The binder covers a patch that takes in both ends of the target chain: an exposed strand near the C-terminus, the ends of two helices, and an acidic loop beside the lysine-rich N-terminus. The target is an archaeal UspA domain-containing protein, possibly just one domain of it, and the binder is an antibody Fv. All structures here are computed predictions, and each effect comes from evaluating the modelled interface rather than from measurement.

Target sequence: MKKVLVAVDGSEYSERAFEYSFEDAKKLNHKLKILSVVQSTAYGGEILERALKSRVKRAEEFTEKLKKKAEKEGVDVDSKIITGVNVSTEIAKFAEENDYDLIVMGSRGKTELGTIHLGSVSEGVVRRAHCSVLIVR

Starting design: VH: EVHLVESGGALVKPGGSLKLSCAASGFEVSKRTMSWVRQTPDKRLEWVATIGRKESRIYYPDSVKGQFTISRDNAKNTLYLQMSSLKSEDTAMYYCSILRRRGMAYWGQGTSVTVSS VL: DVLMTQTPLSLPVSLGDQASISCKSSQSLQVVILALLREWYLQKPGQSPKLLVYKNFLRASGVPDRFSGSGSGTDFTLKISRVEAEDLGTYYCFQSFLISAAFGGGTKLEIK

Backbone model:
């Protein structure tokens, strides 16, 4: 059984990445987990901690929305929210520590000629990940 | 130094069975995802099995599903491929390999299996 | 299972030439999905395959920068900017996506 990690940030691009992986998980019996990494700063303090808690709550809301979508179609999907200074590093680290086979992410993409333009987070994940990375537009 | 040595290849008749071994050194087989890949006489490469760090993470292509079984013995640091109901199209050089963050970076030298009347 | 169509089957070159090898995946993707699941291998006679490129475009350790991978969707390409004698052999593309994995049929890079 393949383990698939879908990294989401609440954007419609990451939501499309989830929907793609969810449809494949239904067909292929994959174990799917939603990961959201909420960016924090190296200079943490009480004021920044309260702002971080607010962003974590928003992440909880959009990941729960995706889980409910999957539940309506009978697919059990787990989720995790973590915080970190470097989002791409945290995604790659989580995937490696938990033995994921595939990372799925959304991206805007900017070329119409078949050349990929990756955002900074997705490029960082591609370079750091121990496993294959699928970019969904 | 990572080293992989395949063995157990033989000439067998159609319908026969064979168990291949891949002796590993320089790493622990229990801590790596490992694969078998075969190369047929026309030089085509085919992935035929993968075993993850956990035994529940075993994968086969449809072409050999139900025919091949991958396993390992952690105490002997050895990977196995049990093959049954062998057919002429199973004739190939069989390689074991290690899956890492960079694909299949380590391969053995191979062991030859011939299925012929 | 995914079928990988690799072209050309044979690629005769002179040393110093540019070389280009293409692969197409039979996997029908309806959206522009950028599959960073592609690898390239070189097999020299009498040797096991060696990884050259992974994740479409990242070079494996020790692979010279004259090798570059590119592509998106179902199509991807390996280019060699200036062929050297050590580059001769058979090249294979490989795609792994979920539970499906396949090699291309191979391209023999050889001297004219």
């Amino acid at each position: 059984m393949k383990k698939v990690l879908v990294a989401v940030d609440g954007s419609e691009y990451s939501e499309r990445a989830f929907e793609y992986s969810f449809e494949d998980a239904k067909k292929l019996n994959h174990k799917l987990k939603i990961l959201s990494v909420v960016q924090s700063t190296a200079y943490g303090g009480e004021i920044l901690e309260r702002a971080l808690k607010s962003r974590v709550k928003r992440a909880e809301e959009f990941t729960e929305k995706l889980k409910k979508k999957a539940e309506k179609e009978g697919v059990d999907v787990d989720s995790k929210i973590i915080t970190g200074v470097n989002v791409s590093t945290e995604i790659a680290k989580f995937a490696e520590e938990n033995d994921y086979d595939l990372i799925v992410m959304g991206s805007r993409g900017k070329t119409e000629l078949g050349t990929i333009h990756l955002g900074s987070v997705s490029e960082g994940v591609v370079r750091r990940a121990h496993c294959s990375v699928l970019i969904v537009r | 130094e990572v080293h992989l040595v395949e063995s157990g290849g033989a000439l067998v008749k159609p319908g026969g069975s064979l168990k291949l071994s891949c002796a590993a050194s320089g790493f622990e087989v229990s801590k790596r995802t490992m694969s078998w890949v075969r190369q047929t006489p026309d030089k085509r490469l085919e992935w035929v099995a993968t075993i993850g760090r956990k035994e529940s993470r075993i994968y086969y292509p449809d072409s050999v599903k139900g025919q091949f079984t991958i396993s390992r013995d952690n105490a002997k640091n050895t990977l196995y491929l049990q093959m049954s109901s062998l057919k002429s199209e199973d004739t190939a050089m069989y390689y074991c390999s290690i899956l890492r963050r960079r694909g299949m970076a380590y391969w053995g030298q191979g062991t030859s299996v011939t299925v012929s009347s | 299972d995914v079928l990988m169509t690799q072209t050309p089957l044979s690629l005769p070159v002179s040393l110093g030439d540019q070389a280009s090898i293409s692969c197409k995946s039979s996997q029908s993707l309806q959206v522009v999905i950028l599959a960073l699941l592609r690898e390239w291998y070189l097999q020299k006679p009498g040797q096991s395959p060696k990884l050259l490129v992974y994740k479409n475009f990242l070079r494996a350790s020790g692979v010279p920068d004259r090798f570059s991978g590119s592509g998106s969707g179902t199509d991807f390409t390996l280019k060699i900017s200036r062929v050297e004698a050590e580059d001769l052999g058979t090249y294979y593309c490989f795609q792994s996506f979920l539970i499906s994995a396949a090699f291309g049929g191979g391209t023999k890079l050889e001297i004219k």

Numbering runs sequentially along each chain. Binder residues are marked VH or VL, and unmarked residues belong to the target. At the outset, CDR-L1 pairs with the strand running from Val133 toward Arg137, while CDR-H2 faces Asp99 and Asp101. Each round modifies the working design, meaning the best so far.

## Round 1: VL L36H

VL L36H, in CDR-L1, comes out behind in the prediction. VL Leu36 rests against Val126 and makes a backbone hydrogen bond with Val133. With histidine, the binder cannot be placed reliably, so there are no new contacts to compare. A polar ring plausibly suits this hydrophobic spot poorly, and the leucine stays.

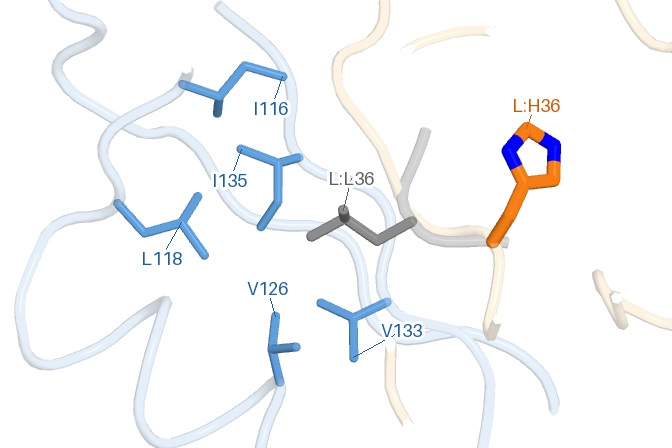
VL L36H near Val126, Val133 and Ile135, with the old side chain in gray, the new one in orange and target residues in blue. In every panel, a dashed line is a polar contact in that particular model; only those that persist from model to model count as bonds in the text.

## Round 2: VL unchanged, VH R101T

The modelled interaction gets weaker with VH R101T. In CDR-H3, VH Arg101 forms a salt bridge with Glu96 and lies against Ala129 and His130. Threonine is short and uncharged, so it probably can replace neither role, although the variant's pose is too uncertain to show this. The starting sequence remains the working design.

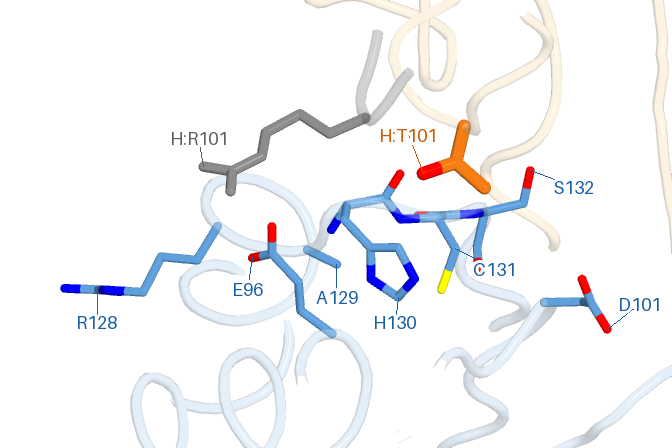
VH R101T overlaid on the earlier pose, with Glu96, Ala129 and His130.

## Round 3: VH G52K / VL L98A

Together, VH G52K / VL L98A are predicted to be beneficial. VH Gly52, in CDR-H2, has no lasting contact, whereas lysine reaches the acidic loop and forms salt bridges with Asp99 and Asp101. Nearby, VH Lys54 gains hydrogen bonds to Glu97 and Asp99, and VH Glu55 pairs with Lys3.

In CDR-L3, VL Leu98 touches His130 or its surroundings only in the sense of lying on the same face; its actual contacts are His30 and a backbone hydrogen bond to Lys2. Alanine instead sits against Lys2 and bonds through its backbone to Ser132. VL Leu36 loses its bond with Val133, and VL Ile99 leaves Lys2. The added charge pairing is an attractive explanation, but neither swap is tested alone. Both carry forward.

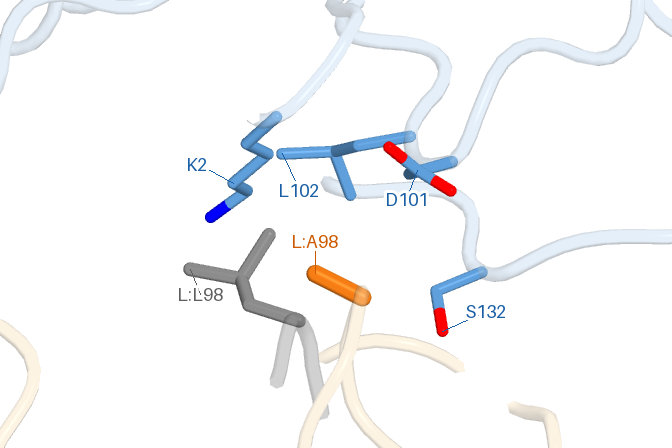
VL L98A with Lys2, Asp101, Leu102 and Ser132, the old binder overlaid on the new pose.

## Round 4: VL K55F/I99E

VL K55F/I99E ranks far lower, and no dependable pose emerges. VL Lys55, in CDR-L2, donates hydrogen bonds to the backbone of Val126, Arg127 and Ala129. Exposed carbonyls at a helix end suit an amine, and phenylalanine has nothing to donate. In CDR-L3, VL Ile99 lies against Asp101, where glutamate would bring like charges together. Either swap could be responsible, and both are dropped.

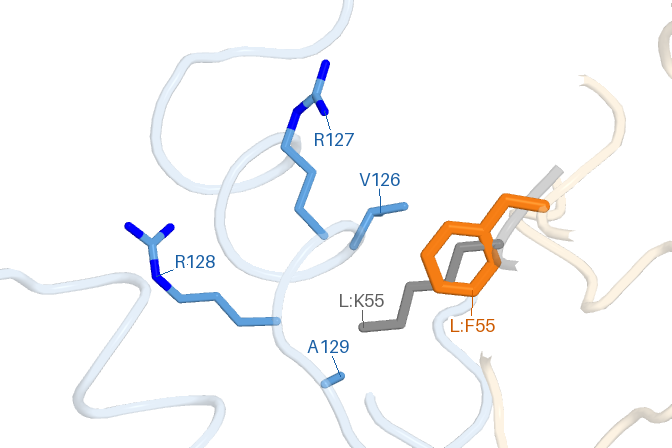
VL K55F beside Val126, Arg127, Arg128 and Ala129.

## Round 5: VH K52N / VL S96F

VH K52N / VL S96F is predicted to destabilize the complex. VH Asn52 only grazes Asp99, and both of the lysine's salt bridges disappear. In CDR-L3, VL Phe96 keeps the backbone bond that serine makes to Ser132. Elsewhere, VH Arg101 and VL Leu36 gain hydrogen bonds, while VH Lys54, VH Glu55 and VL Lys55 lose polar contacts. Removing positive charge from the acidic loop is the likelier cause, though the phenylalanine may contribute. The working design is unchanged.

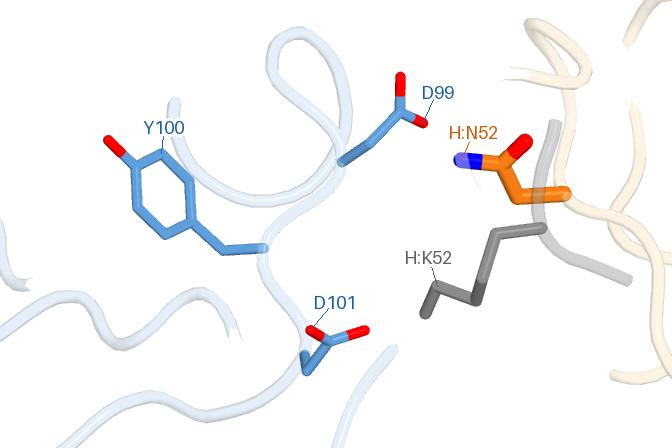
VH K52N facing Asp99, Tyr100 and Asp101.

## Round 6: VH K54L

With VH K54L, the design comes out ahead in the prediction. Leucine gives up the lysine's hydrogen bond to the Glu97 backbone, but keeps the backbone bond to Asp99 and spreads its packing to Asn98. VH Arg53 gains its own backbone bond to Asp99 and VL Ile99 returns to Lys2, while VH Glu55 loses its salt bridge with Lys3.

The lysine makes no salt bridge here, so a nonpolar side chain may simply seat this part of CDR-H2 better. The leucine joins the working design.

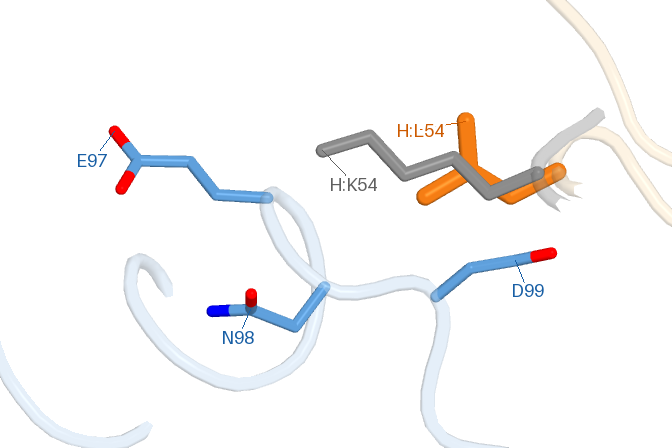
VH K54L alongside Glu97, Asn98 and Asp99.

## Round 7: VH K52R / VL L34P

The combination VH K52R / VL L34P is predicted to be neutral. VH Arg52 preserves the salt bridges with Asp99 and Asp101 and adds hydrogen bonds to His130 and the Tyr100 backbone. In CDR-L1, VL Leu34 by now only skims Leu134, and proline lightly brushes Ile116 and the strand. VH Glu55 regains Lys3, and VL Val31 leaves Tyr20. Either the extra bonds add little or the proline offsets them. Neither swap is kept.

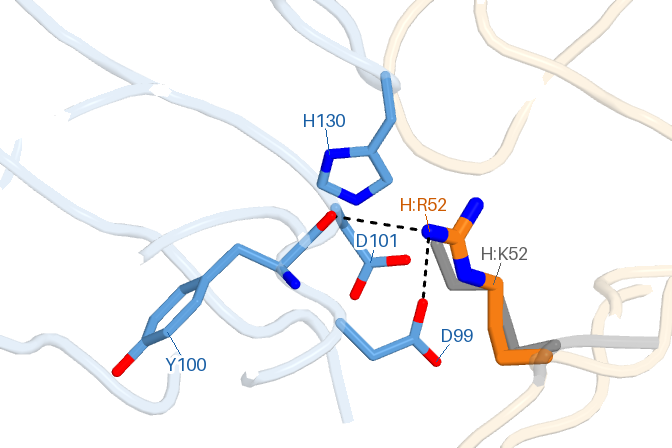
VH K52R with Asp99, Tyr100, Asp101 and His130.

## Round 8: VH R57E

VH R57E makes the modelled interaction much weaker. In CDR-H2, VH Arg57 forms salt bridges with Asp99 and Asp101 and bonds to the Asp99 backbone, despite lying against the like-charged Lys3. Glutamate might seem a better partner for that lysine, but it would face both aspartates. The variant has no trustworthy pose, and the inference is that the acidic loop dominates here. Arginine stays.

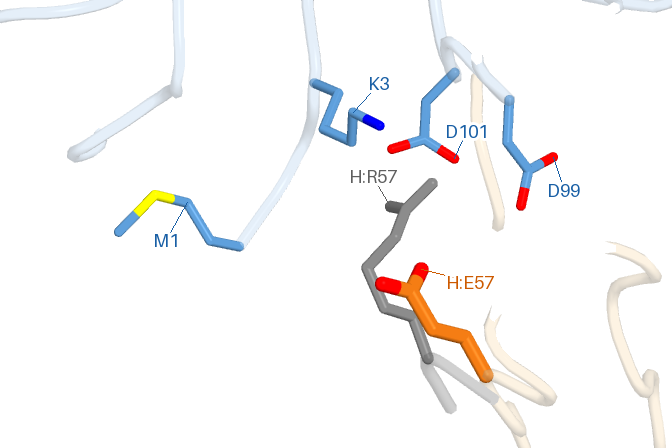
VH R57E among Met1, Lys3, Asp99 and Asp101.

## Round 9: VL L36P

VL L36P ranks higher. Proline gives up the leucine's packing on Val126 and Ile135 and makes only glancing contact with Ser132. Its neighbours pick up contacts: VL Ala35 with Val126, VL Leu34 with Leu134, and VL Val32 with Val136. Meanwhile VL Val31, VL Leu37 and VL Ala98 lose packing on Tyr20, Ser132 and Lys2, respectively.

Proline restricts the backbone and may favor a CDR-L1 shape that lies better along the strand, something the histidine of round 1 would not offer. The swap is kept.

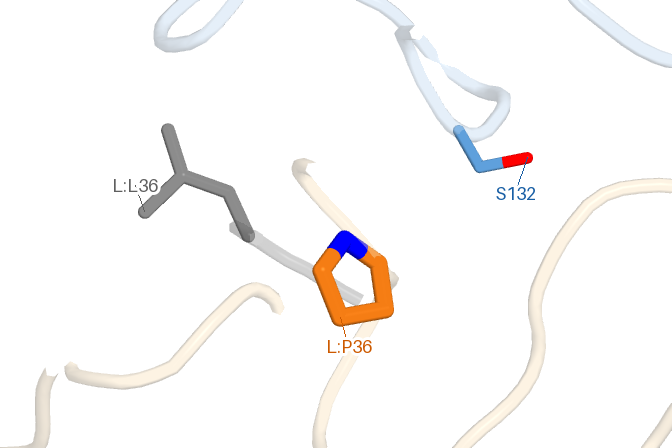
VL L36P near Ser132, with the old binder overlaid on the new pose.

## Round 10: VL A35M/F97Y

The predicted ranking hardly moves with VL A35M/F97Y. VL Met35 retains the alanine's packing on Val126 and Val133 and its backbone bond with Val133, and also reaches Ile135. In CDR-L3, VL Tyr97 keeps the phenylalanine's contacts with Leu102 and Ser132 but loses Leu134. VL Ala98 regains Lys2, and VL Lys55 loses a bond to Arg128. Small gains and losses may cancel, and the working design stays as it is.

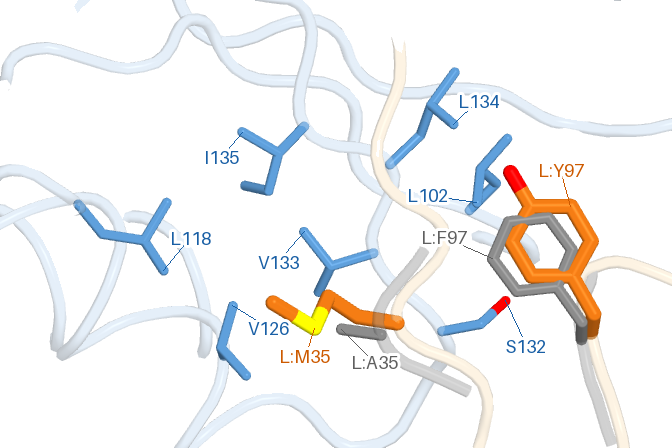
VL A35M/F97Y with Leu102, Val126, Val133, Leu134 and Ile135.

## Round 11: VH R102N

VH R102N is predicted to be neutral. Neither arginine nor asparagine makes a persistent target contact at this CDR-H3 position, which fits the result, and the loss of the bond from VL Lys55 to Arg128 has no evident cost. The swap is not retained.

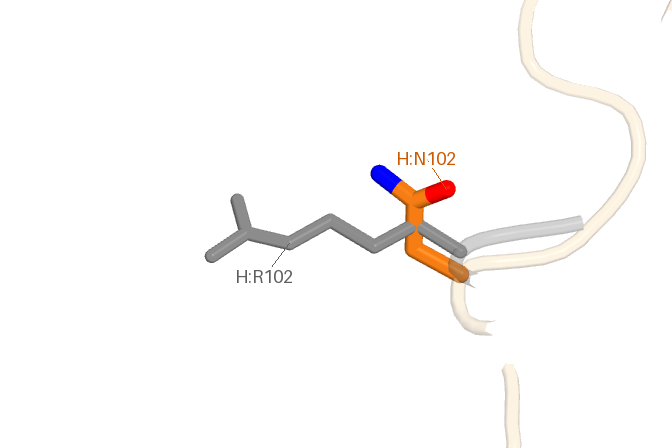
VH R102N, with no target residue close enough to be drawn.

## Round 12: VH R57Y/Y59F

VH R57Y/Y59F falls far behind in the prediction, leaving the binder's placement unresolved. Tyrosine cannot reproduce the salt bridges of VH Arg57. Phenylalanine removes the hydroxyl of VH Tyr59, which hydrogen-bonds to Asp101 and the Met1 backbone. The result agrees with round 8 in suggesting a need for positive charge at VH position 57, but the hydroxyl's share cannot be separated. Both swaps are discarded.

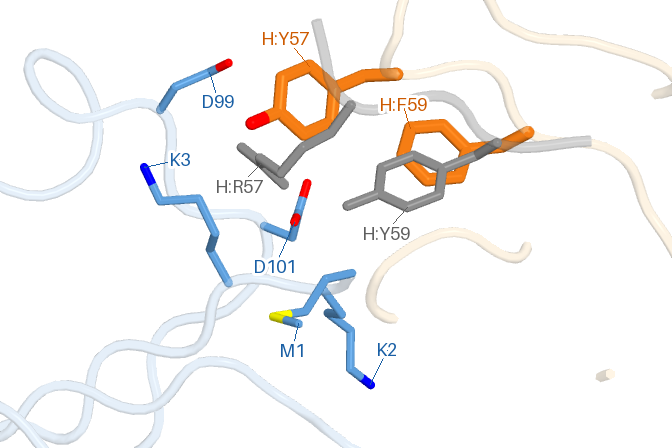
VH R57Y/Y59F next to Met1, Lys2, Lys3, Asp99 and Asp101.

## Round 13: VL V31G/A35I

VL V31G/A35I is predicted to stabilize the complex. VL Gly31 keeps the valine's backbone bond with Arg137. VL Ile35, like alanine, touches Val126 and Val133 and pairs with the Val133 backbone. VL Lys55 again loses its bond to Arg128.

These contacts do not explain the gain. Branched isoleucine may support a strand conformation better than alanine or methionine, or glycine may relieve strain in the loop. Both swaps enter the working design.

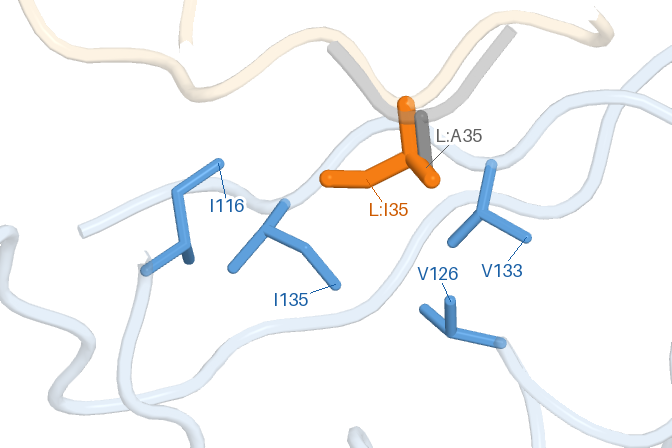
VL A35I with Ile116, Val126, Val133 and Ile135.

## Round 14: VL I99G

With VL I99G, the modelled interaction is about as strong as before. Glycine gives up the isoleucine's packing on Lys2 and Asp101, keeping just a faint contact with the latter. VH Tyr59 and VL Ala98 make new contacts with Lys2, perhaps compensating, while VH Arg53 loses packing on Asp99. Isoleucine remains.

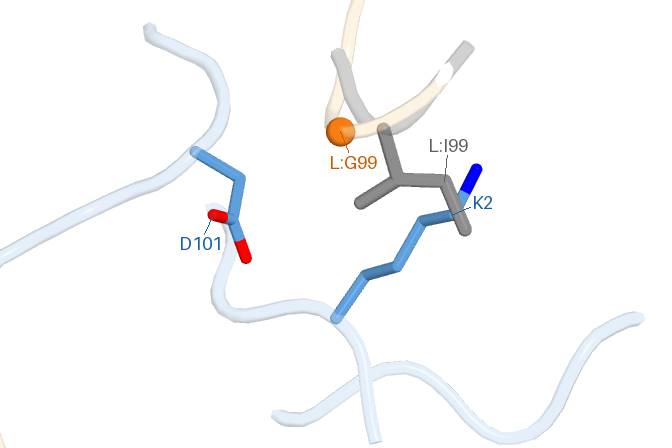
VL I99G near Lys2 and Asp101.

## Round 15: VL G31N

VL G31N ranks level with the working design. Asparagine makes the same backbone bond with Arg137 as glycine and valine, so this contact appears indifferent to the side chain. The result also makes a special role for glycine in round 13 less likely. The swap is not adopted.

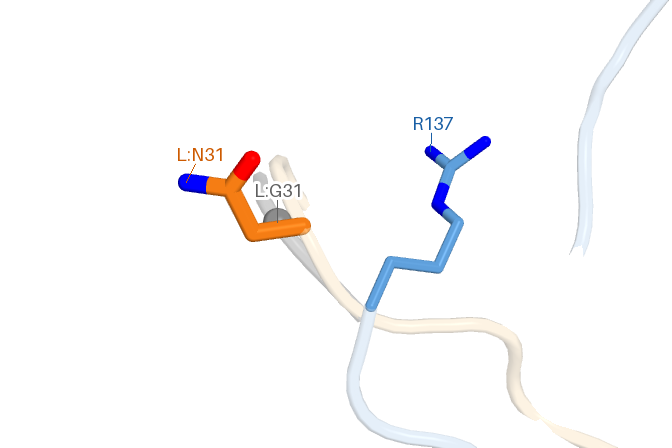
VL G31N beside Arg137.

## The resulting design

The best design is the one from round 13, carrying VH G52K/K54L and VL V31G/A35I/L36P/L98A. It ranks far higher than the start, and its interface is predicted with confidence.

Final sequence: VH: EVHLVESGGALVKPGGSLKLSCAASGFEVSKRTMSWVRQTPDKRLEWVATIKRLESRIYYPDSVKGQFTISRDNAKNTLYLQMSSLKSEDTAMYYCSILRRRGMAYWGQGTSVTVSS VL: DVLMTQTPLSLPVSLGDQASISCKSSQSLQGVILIPLREWYLQKPGQSPKLLVYKNFLRASGVPDRFSGSGSGTDFTLKISRVEAEDLGTYYCFQSFAISAAFGGGTKLEIK

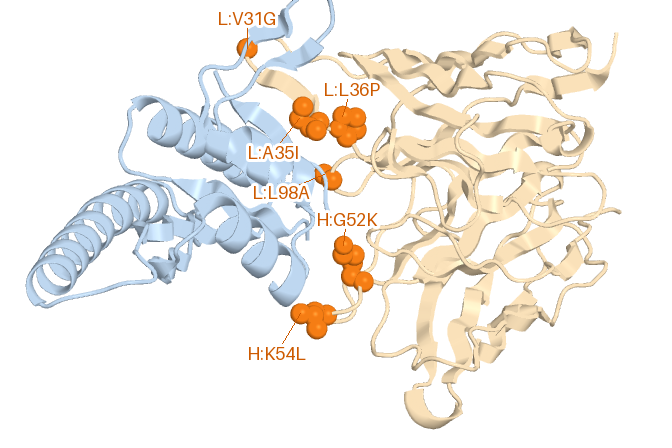
The whole final complex, with the target in pale blue, the binder in pale orange and side chains that differ from the start as orange spheres.

The predictions favor positive charge facing Asp99 and Asp101, supplied by arginine at VH 57 and lysine, or possibly arginine, at VH 52. Leucine is preferred over lysine at VH 54, and VH Tyr59 adds hydrogen bonds alongside. VH Arg101 pairs with Glu96, and VL Lys55 serves the backbone carbonyls around Val126 to Ala129.

Along the target's strand, they favor backbone pairing backed by hydrophobic side chains. VL Gly31, VL Ile33 and VL Ile35 pair with Arg137, Ile135 and Val133, one position earlier in the loop than at the start, with proline following at VL 36. VL Val32, VL Leu34 and VL Phe97 cover Leu134. VL 31 and VH 102 look tolerant, and VL 99 accepts glycine.

The predictions argue against acidic side chains facing the aspartates, histidine at VL 36, and giving up the charge at VH 57 or VH 101. Removing the lysines at VH 52 or VL 55 also looks risky, although those losses are only tested in combination with other swaps.